# Side-chain replacements in a minibinder against a RusA-like resolvase

The chosen site on this RusA-like resolvase posed a problem of mixed chemistry. One target helix presented a short nonpolar patch among acidic and basic side chains, while nearby loops offered proline, histidine and arginine. A binder had to cover the hydrocarbon surface while accommodating the charges around it.

Target sequence: MTEHKTTEHTLHLPHTTPPLHANQRHHWAVRAKLTRQLRDDTHILARAAKLPQGCSFATVTLHYLPTTRRRRDRHNLYPTVKACIDGLVDYGLVPDDSAVFVSAPEPVIHPANRSPRRSRLWLEIETKEVA

Starting 94-residue minibinder: MSKEEKKFKKKKRLLKRLFHLLKKIVKEDNGPDSEFLKELKKLEKELKKAFKNEKSFENFIKKNKKKIYKILKKIGNPLLLKMFEAVIEEIFDD

The two are predicted to dock like this:
Amino acid sequence: MTEHKTTEHTLHLPHTTPPLHANQRHHWAVRAKLTRQLRDDTHILARAAKLPQGCSFATVTLHYLPTTRRRRDRHNLYPTVKACIDGLVDYGLVPDDSAVFVSAPEPVIHPANRSPRRSRLWLEIETKEVA
Amino acid sequence: MSKEEKKFKKKKRLLKRLFHLLKKIVKEDNGPDSEFLKELKKLEKELKKAFKNEKSFENFIKKNKKKIYKILKKIGNPLLLKMFEAVIEEIFDD
């Protein structure tokens, strides 16, 4: 029986709204560009934050604090989640994004708040390492 | 595409994203008329001219690394320095 050491991290993204949405109607090249950009941004930010590398497992949850009270379906955020996880894999947080290494719980959409905020989109990351 | 061409394309892409992130944060923190933002925009224009090949790209970094570091240090947001260092570490082969 293997014991794991768990550590929690918060990685703030500079976006005020999720840049990718499952329901968006973009030309495929625009969507590919946005996906690449978010992936690269997450990679840079993970390295800047000095997140661990080579973890046994990671749970990655996207959090969003909107400014308006529009109805939002959390499942439309999964393209944003996927791009972020790909960026974390590029960084080397885990070897790949398969279910053996990564869990992506349903995104959390917080109650709307119009107060000025520096960060409205962030990842809560729980890493596990064999102790 | 060759292995070297893929590596150069990645370096170019990451550095372009770095400057986008730096400008976004500086604009939010210091305003759209900040001298820091103006300096970053000048450096970004010079960077775009350096994208011709890997040699001119590396020369841009060597020539401007200390200047970029000083600008980011003066701004006083440690995240900016950490992002710059992170991208430099990523794009230089170790």

In the starting model, binder helix 1 ran past target Arg36, Asp40, Asp41 and Ile44 toward the loop at Pro14. Binder helix 4 covered the target helix from His43 to Ala48. Each candidate was built from the working design, meaning the best sequence up to that point, and compared with it. All structures and binding outcomes were computed, and none was measured.

## 1. K82V

Introducing K82V gave a large decline in predicted binding. Binder Lys82, in helix 4, rested against target Ala48, and valine did the same, so the contacts did not explain the loss. Valine's β-branched side chain may have suited this part of the helix poorly.

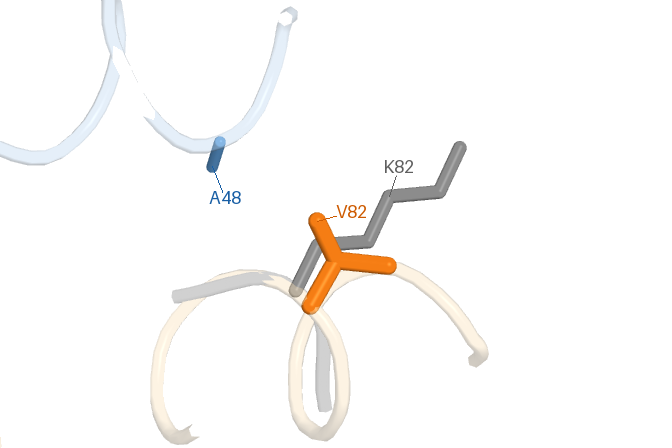
K82V beside target Ala48, with the old side chain in gray, the new one in orange and the target in blue. The close-ups each come from a single predicted structure, whose polar contacts are dashed; the text counts only contacts that most of the models share.

## 2. A86E

Following A86E, the binder was predicted to hold the target far less tightly. Binder Ala86 had lain against target Arg47 and Ala48. Glutamate formed a salt bridge with Arg47 but lost Ala48. Binder Lys82 also came close to the like-charged target Lys50, and binder Asp29 lost its salt bridge to target Arg118. The new ion pair apparently could not offset the cost of fitting a longer, charged side chain here.

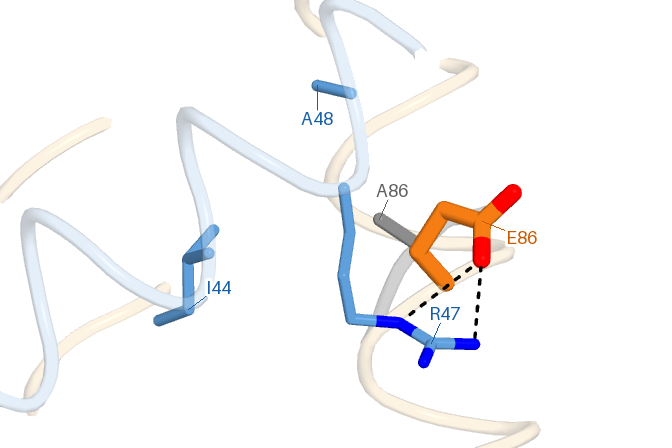
A86E with target Ile44, Arg47 and Ala48.

## 3. K24M

The K24M variant was the stronger binder in the prediction and became the working design. Binder Lys24, in helix 1, had contacted target Pro14, whereas methionine reached both Pro14 and His15. Binder Met83 also gained contact with target Ala48, although the salt bridge from binder Asp29 to target Arg118 was lost. A flexible, uncharged side chain probably suited the rings of this loop better than lysine did.

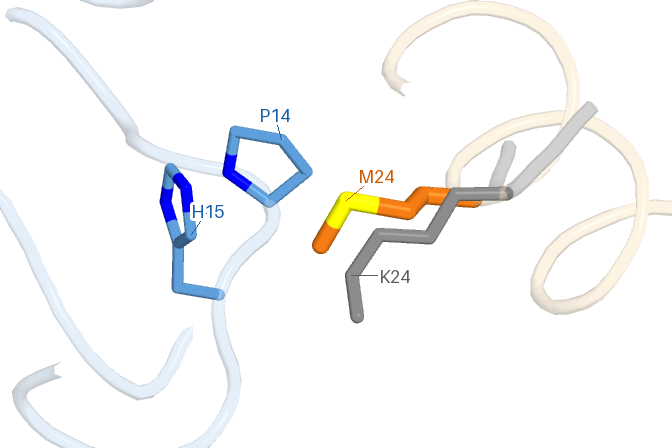
K24M beside target Pro14 and His15.

## 4. K65R

When modelled, K65R appeared to leave binding essentially unaffected, and it was not kept. Neither lysine nor arginine at this position in binder helix 3 made a lasting contact with the target. The result was consistent with a charge-conserving replacement away from the interface.

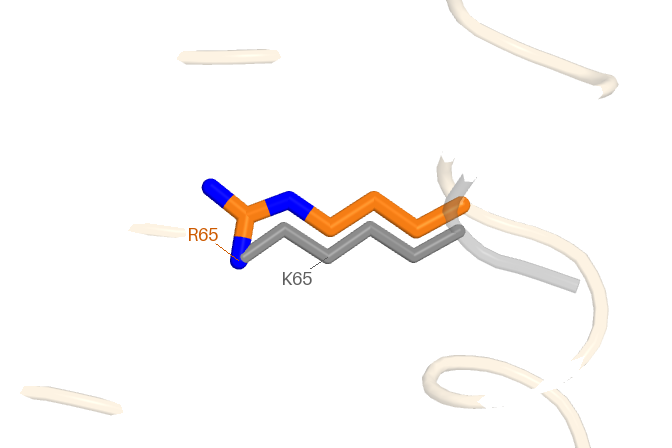
K65R, with no target residue close enough to be drawn.

## 5. A86E/V87W

With A86E/V87W, predicted association deteriorated sharply. Binder Glu86 touched target Arg47 without forming a salt bridge and gave up alanine's contact with Ala48. Binder Val87 had sat against target Ile44, but tryptophan found no stable partner on the target. A86E had been damaging alone, so the separate cost of V87W could not be established.

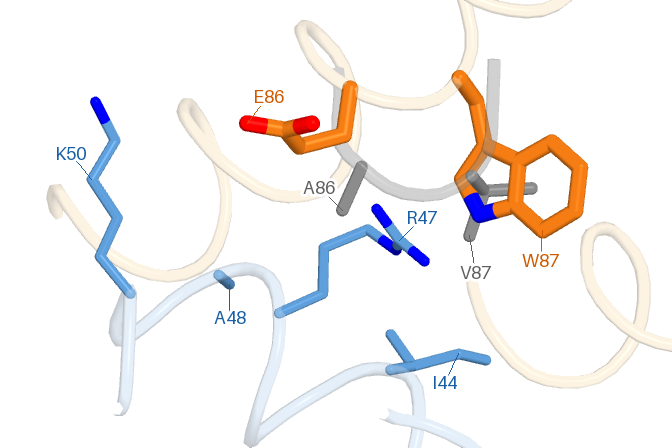
A86E/V87W with target Ile44, Arg47, Ala48 and Lys50.

## 6. K82Y/V87E

Introducing K82Y/V87E produced a decline in computed binding. Binder Tyr82 only grazed target Ala48, against which lysine had rested. Binder Glu87 kept valine's contact with target Ile44 and added a salt bridge to Arg47. Binder Leu18 and Glu90 gained contact with target Ile44 and Arg47, respectively, while binder Met83 lost Ile44. A carboxylate beside the nonpolar patch may have been costly, but neither replacement was tested alone.

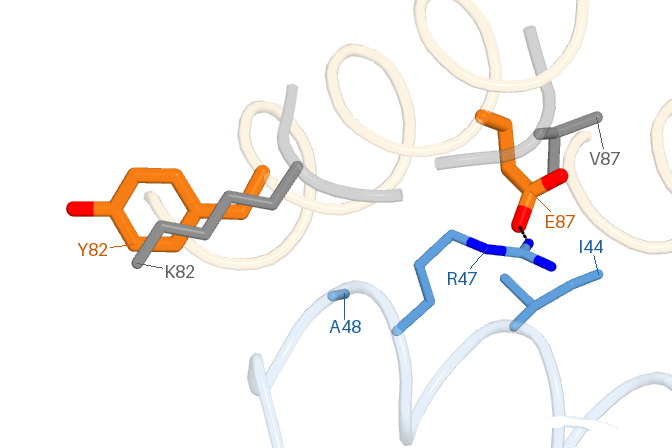
K82Y/V87E with target Ile44, Arg47 and Ala48.

## 7. M83K

After M83K, the binder was expected to bind much less tightly. Binder Met83 had covered target Ile44, Leu45 and Ala48, and the lysine variant could not be placed reliably on the target. The likely cause was the penalty for burying a charge against a wholly nonpolar surface.

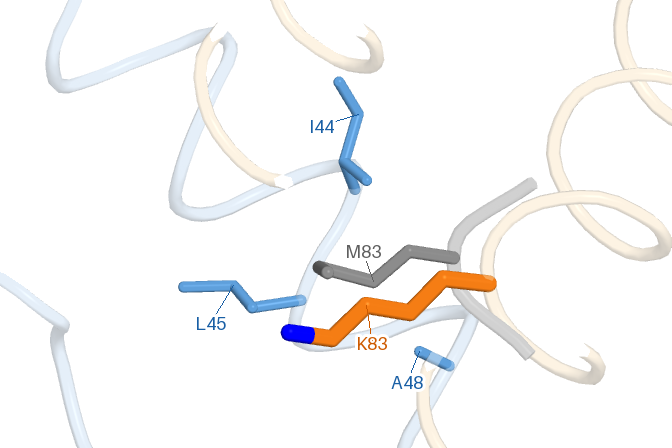
M83K with target Ile44, Leu45 and Ala48.

## 8. L18D

The L18D variant was by far the weaker predicted binder. Binder Leu18 had only brushed target Ile44, yet with aspartate the binding arrangement became uncertain. A carboxylate here may have been repelled by target Asp40 and Asp41, or may have disturbed the binder's own fold. A light contact thus did not mean that a position was free to vary.

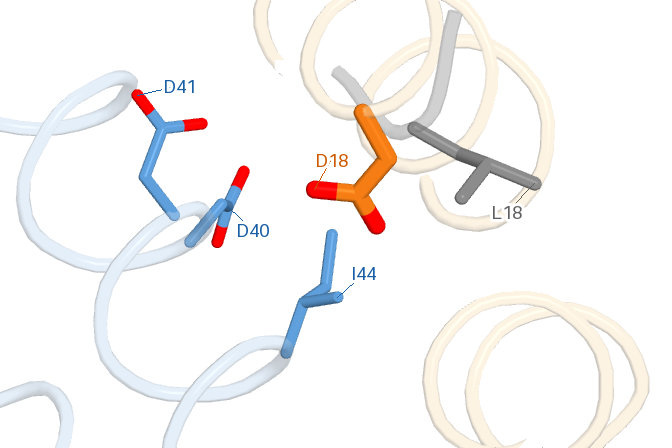
L18D, laid onto the earlier design's pose, with target Asp40, Asp41 and Ile44.

## 9. L14Q

In the model, L14Q appeared to impair binding. Binder Leu14 had fitted against target Asp40 and Ile44, whereas glutamine made only glancing contact with His43 and Ile44. The polar amide probably covered this edge of the nonpolar patch less well, and leucine was retained.

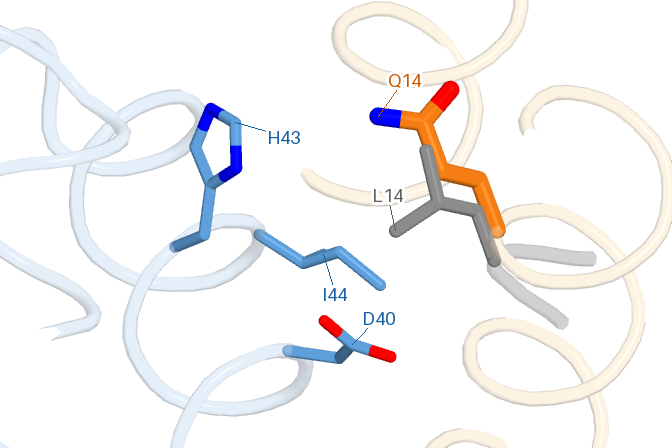
L14Q with target Asp40, His43 and Ile44.

## 10. E90I

With E90I, predicted association improved, and the replacement joined K24M in the working design. Binder Glu90 had formed a salt bridge with target Arg47. Isoleucine instead lay against both His43 and Arg47, and binder Arg17 gained a hydrogen bond to target Gln37. Covering the histidine ring and the arginine side chain was apparently worth more than the ion pair, whose benefit can be small where water competes.

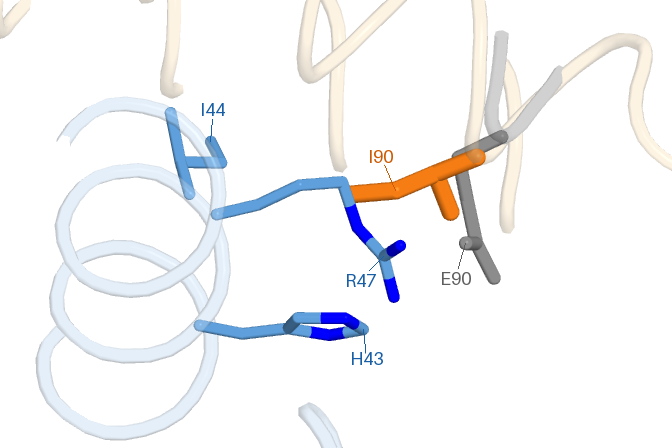
E90I with target His43, Ile44 and Arg47.

## 11. K82Q

Introducing K82Q brought no clear shift in predicted binding, and lysine stayed. Glutamine at binder position 82 met target Ala48 as lysine had, suggesting that the positive charge contributed little.

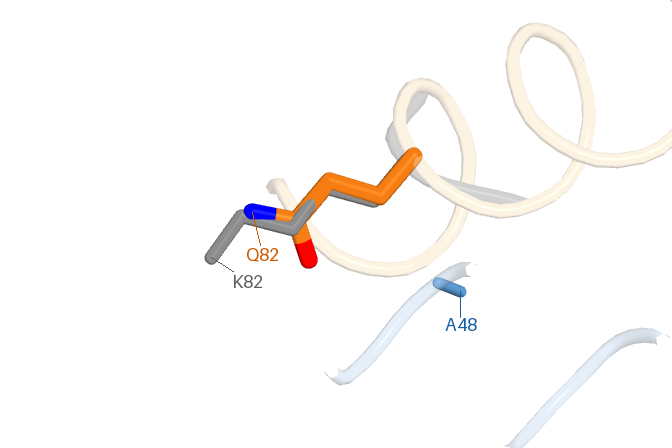
K82Q beside target Ala48.

## 12. I90A

Following I90A, the binder was predicted to bind less tightly. Alanine kept the contact with target Arg47 but no longer reached His43. Binder Leu14 gained contact with target Ile44, and binder Arg17 exchanged its hydrogen bond to target Gln37 for contact with Asp40. The result suggested that position 90 needed enough nonpolar bulk to span His43 and Arg47, beyond simply being uncharged.

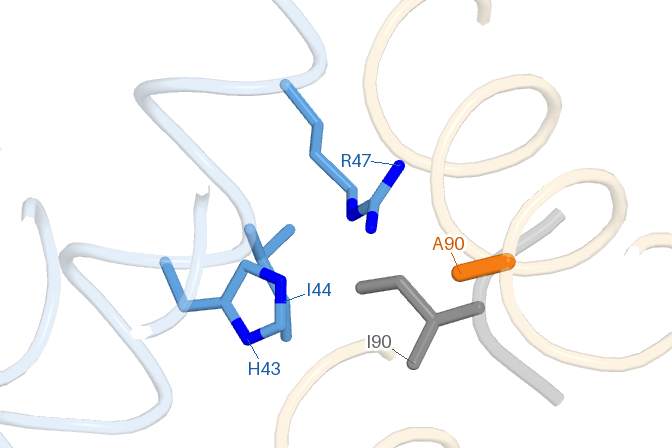
I90A with target His43, Ile44 and Arg47.

## 13. K82A

The K82A variant was computed to be neither clearly stronger nor weaker, and it was not adopted. Alanine preserved the contact with target Ala48, although binder Arg17 lost its hydrogen bond to target Gln37. Since lysine, glutamine and alanine all favor helices and performed alike, valine's earlier loss more plausibly reflected its branching than a lack of length or charge.

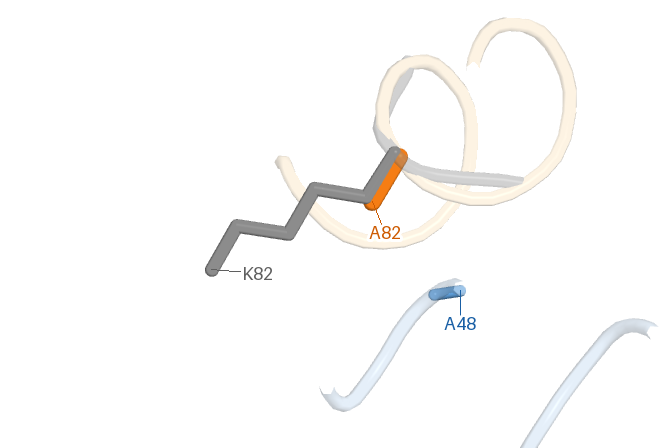
K82A beside target Ala48.

## 14. M83F

As modelled, M83F appeared to weaken binding. Phenylalanine retained methionine's contacts with target Leu45 and Ala48 but lost Ile44, which binder Leu14 and Ile90 now touched. Along helix 1, binder Arg17, Leu21 and Met24 lost their respective interactions with target Gln37, Asp41 and His15. Nonpolar character alone seemed insufficient, as the rigid ring may have seated the binder less well than flexible methionine.

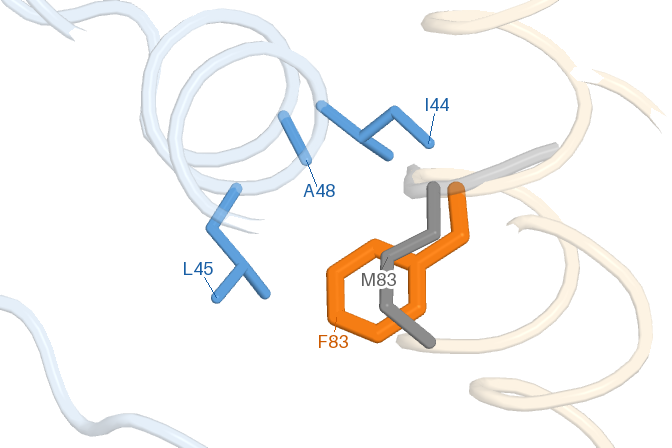
M83F with target Ile44, Leu45 and Ala48.

## 15. R13N

With R13N, predicted association seemed to hold, and the working design was unchanged. Binder Arg13 had contacted target Arg36 and Asp40, forming a salt bridge with the latter, while asparagine made no persistent target contact. Losing the attraction to Asp40 may have been balanced by relief of the repulsion from Arg36.

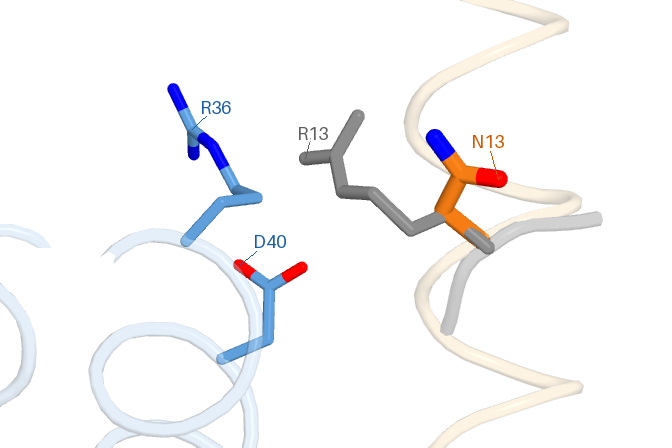
R13N with target Arg36 and Asp40.

## 16. L14Y/E28R

Introducing L14Y/E28R gave an improvement in predicted binding, and both replacements entered the working design. Binder Leu14 had rested on target Asp40. Tyrosine lay against Asp40, His43 and Ile44 and hydrogen-bonded to Asp40 and His43, a plausible match of ring and hydroxyl to a mixed surface.

Binder Glu28 had only skimmed target Arg117, whereas arginine lay along Arg118 and hydrogen-bonded to its backbone. Binder Ile90 also gained target Ile44, and binder Arg17 lost its hydrogen bond to target Gln37. Both replacements added contacts, so the gain could not be assigned to either alone.

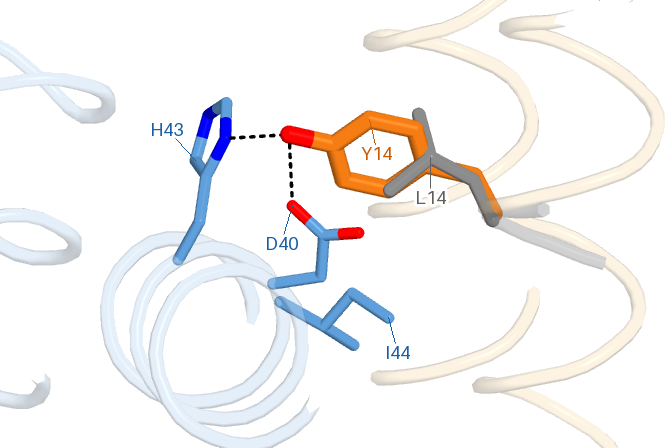
L14Y with target Asp40, His43 and Ile44.

## 17. L21H/A86W

After L21H/A86W, the binder was expected to bind far less tightly. Binder Leu21 had bridged target Pro14, Asp41 and Ile44. Histidine lost Ile44 while adding His15 and a hydrogen bond to Asp41. Binder Trp86 reached target Ile44 in addition to alanine's partners, Arg47 and Ala48.

The binder shifted on the target, bringing its Leu79 against target His12. Binder Arg13 moved away from target Arg36, and binder Tyr14 lost its hydrogen bond to target Asp40. Tryptophan's bulk, histidine's polarity or both may have displaced the helices despite the new contacts.

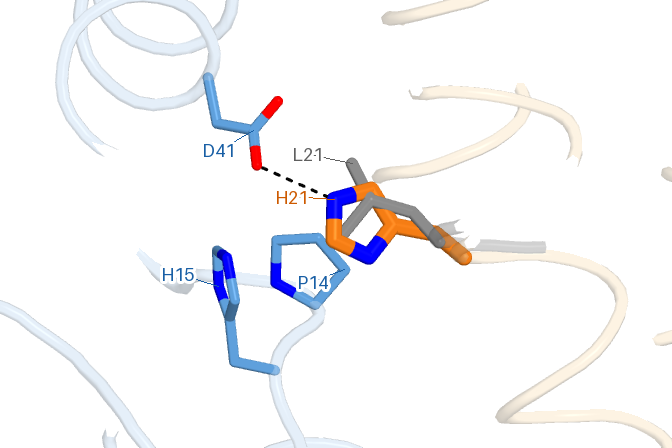
L21H with target Pro14, His15 and Asp41, with the old binder laid onto the new pose.

## 18. A86G

When modelled, A86G appeared to leave binding about the same, and alanine was kept. Glycine lost target Ala48 and made only faint contact with Arg47. Binder Met83 gained target Ala48, while binder Glu89 and Ile90 no longer lay against target Arg47 and Ile44, respectively. Small size at position 86 therefore seemed to matter more than the contacts of alanine's methyl group.

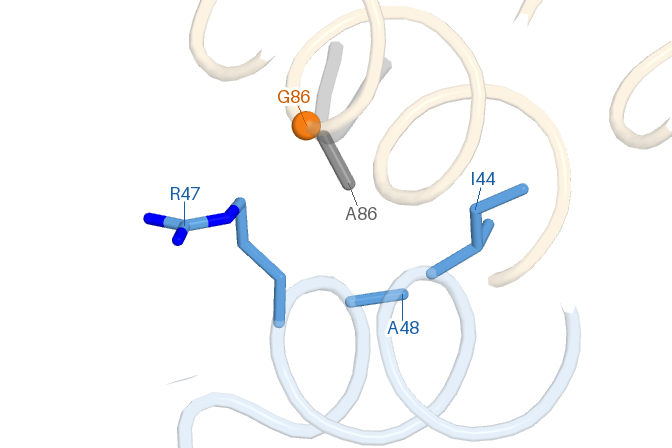
A86G with target Ile44, Arg47 and Ala48.

## The final design and the preferences of the site

The best design overall carried L14Y/K24M/E28R/E90I. It was predicted to bind far better than the starting sequence, and its interface was modelled with confidence.

Final sequence: MSKEEKKFKKKKRYLKRLFHLLKMIVKRDNGPDSEFLKELKKLEKELKKAFKNEKSFENFIKKNKKKIYKILKKIGNPLLLKMFEAVIEIIFDD

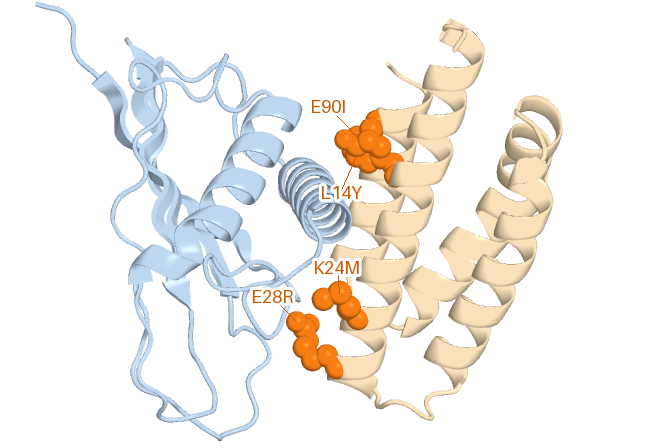
The final complex, with the target in pale blue, the binder in pale orange and side chains that differ from the start as orange spheres.

The predictions favored a nonpolar center over target Ile44, Leu45 and Ala48, supplied by binder Met83 with Leu21 and Val87. Flexible methionine was preferred to phenylalanine at binder position 83, and a small residue was preferred at 86. At binder position 90, isoleucine spanning target His43 and Arg47 outperformed both glutamate and alanine.

Along binder helix 1, the predictions favored methionine at position 24 against target Pro14 and His15. They also favored, as a pair, binder Tyr14 against target Asp40 and His43 and binder Arg28 against target Arg118. Salt bridges lined the rim, joining binder Arg13, Arg17, Asp29 and Glu89 to target Asp40, Asp41, Arg118 and Arg47, respectively, although Arg13 was replaceable.

On the binder, the predictions argued against lysine at 83, aspartate at 18, glutamate at 86 and glutamine at 14. Position 82 accepted lysine, glutamine or alanine, but not valine. Tryptophan at 86 or 87, glutamate at 87, tyrosine at 82 and histidine at 21 appeared only in losing pairs and remained suspect. Overall, the models favored side chains that fitted the surface closely over additional salt bridges beside the nonpolar patch.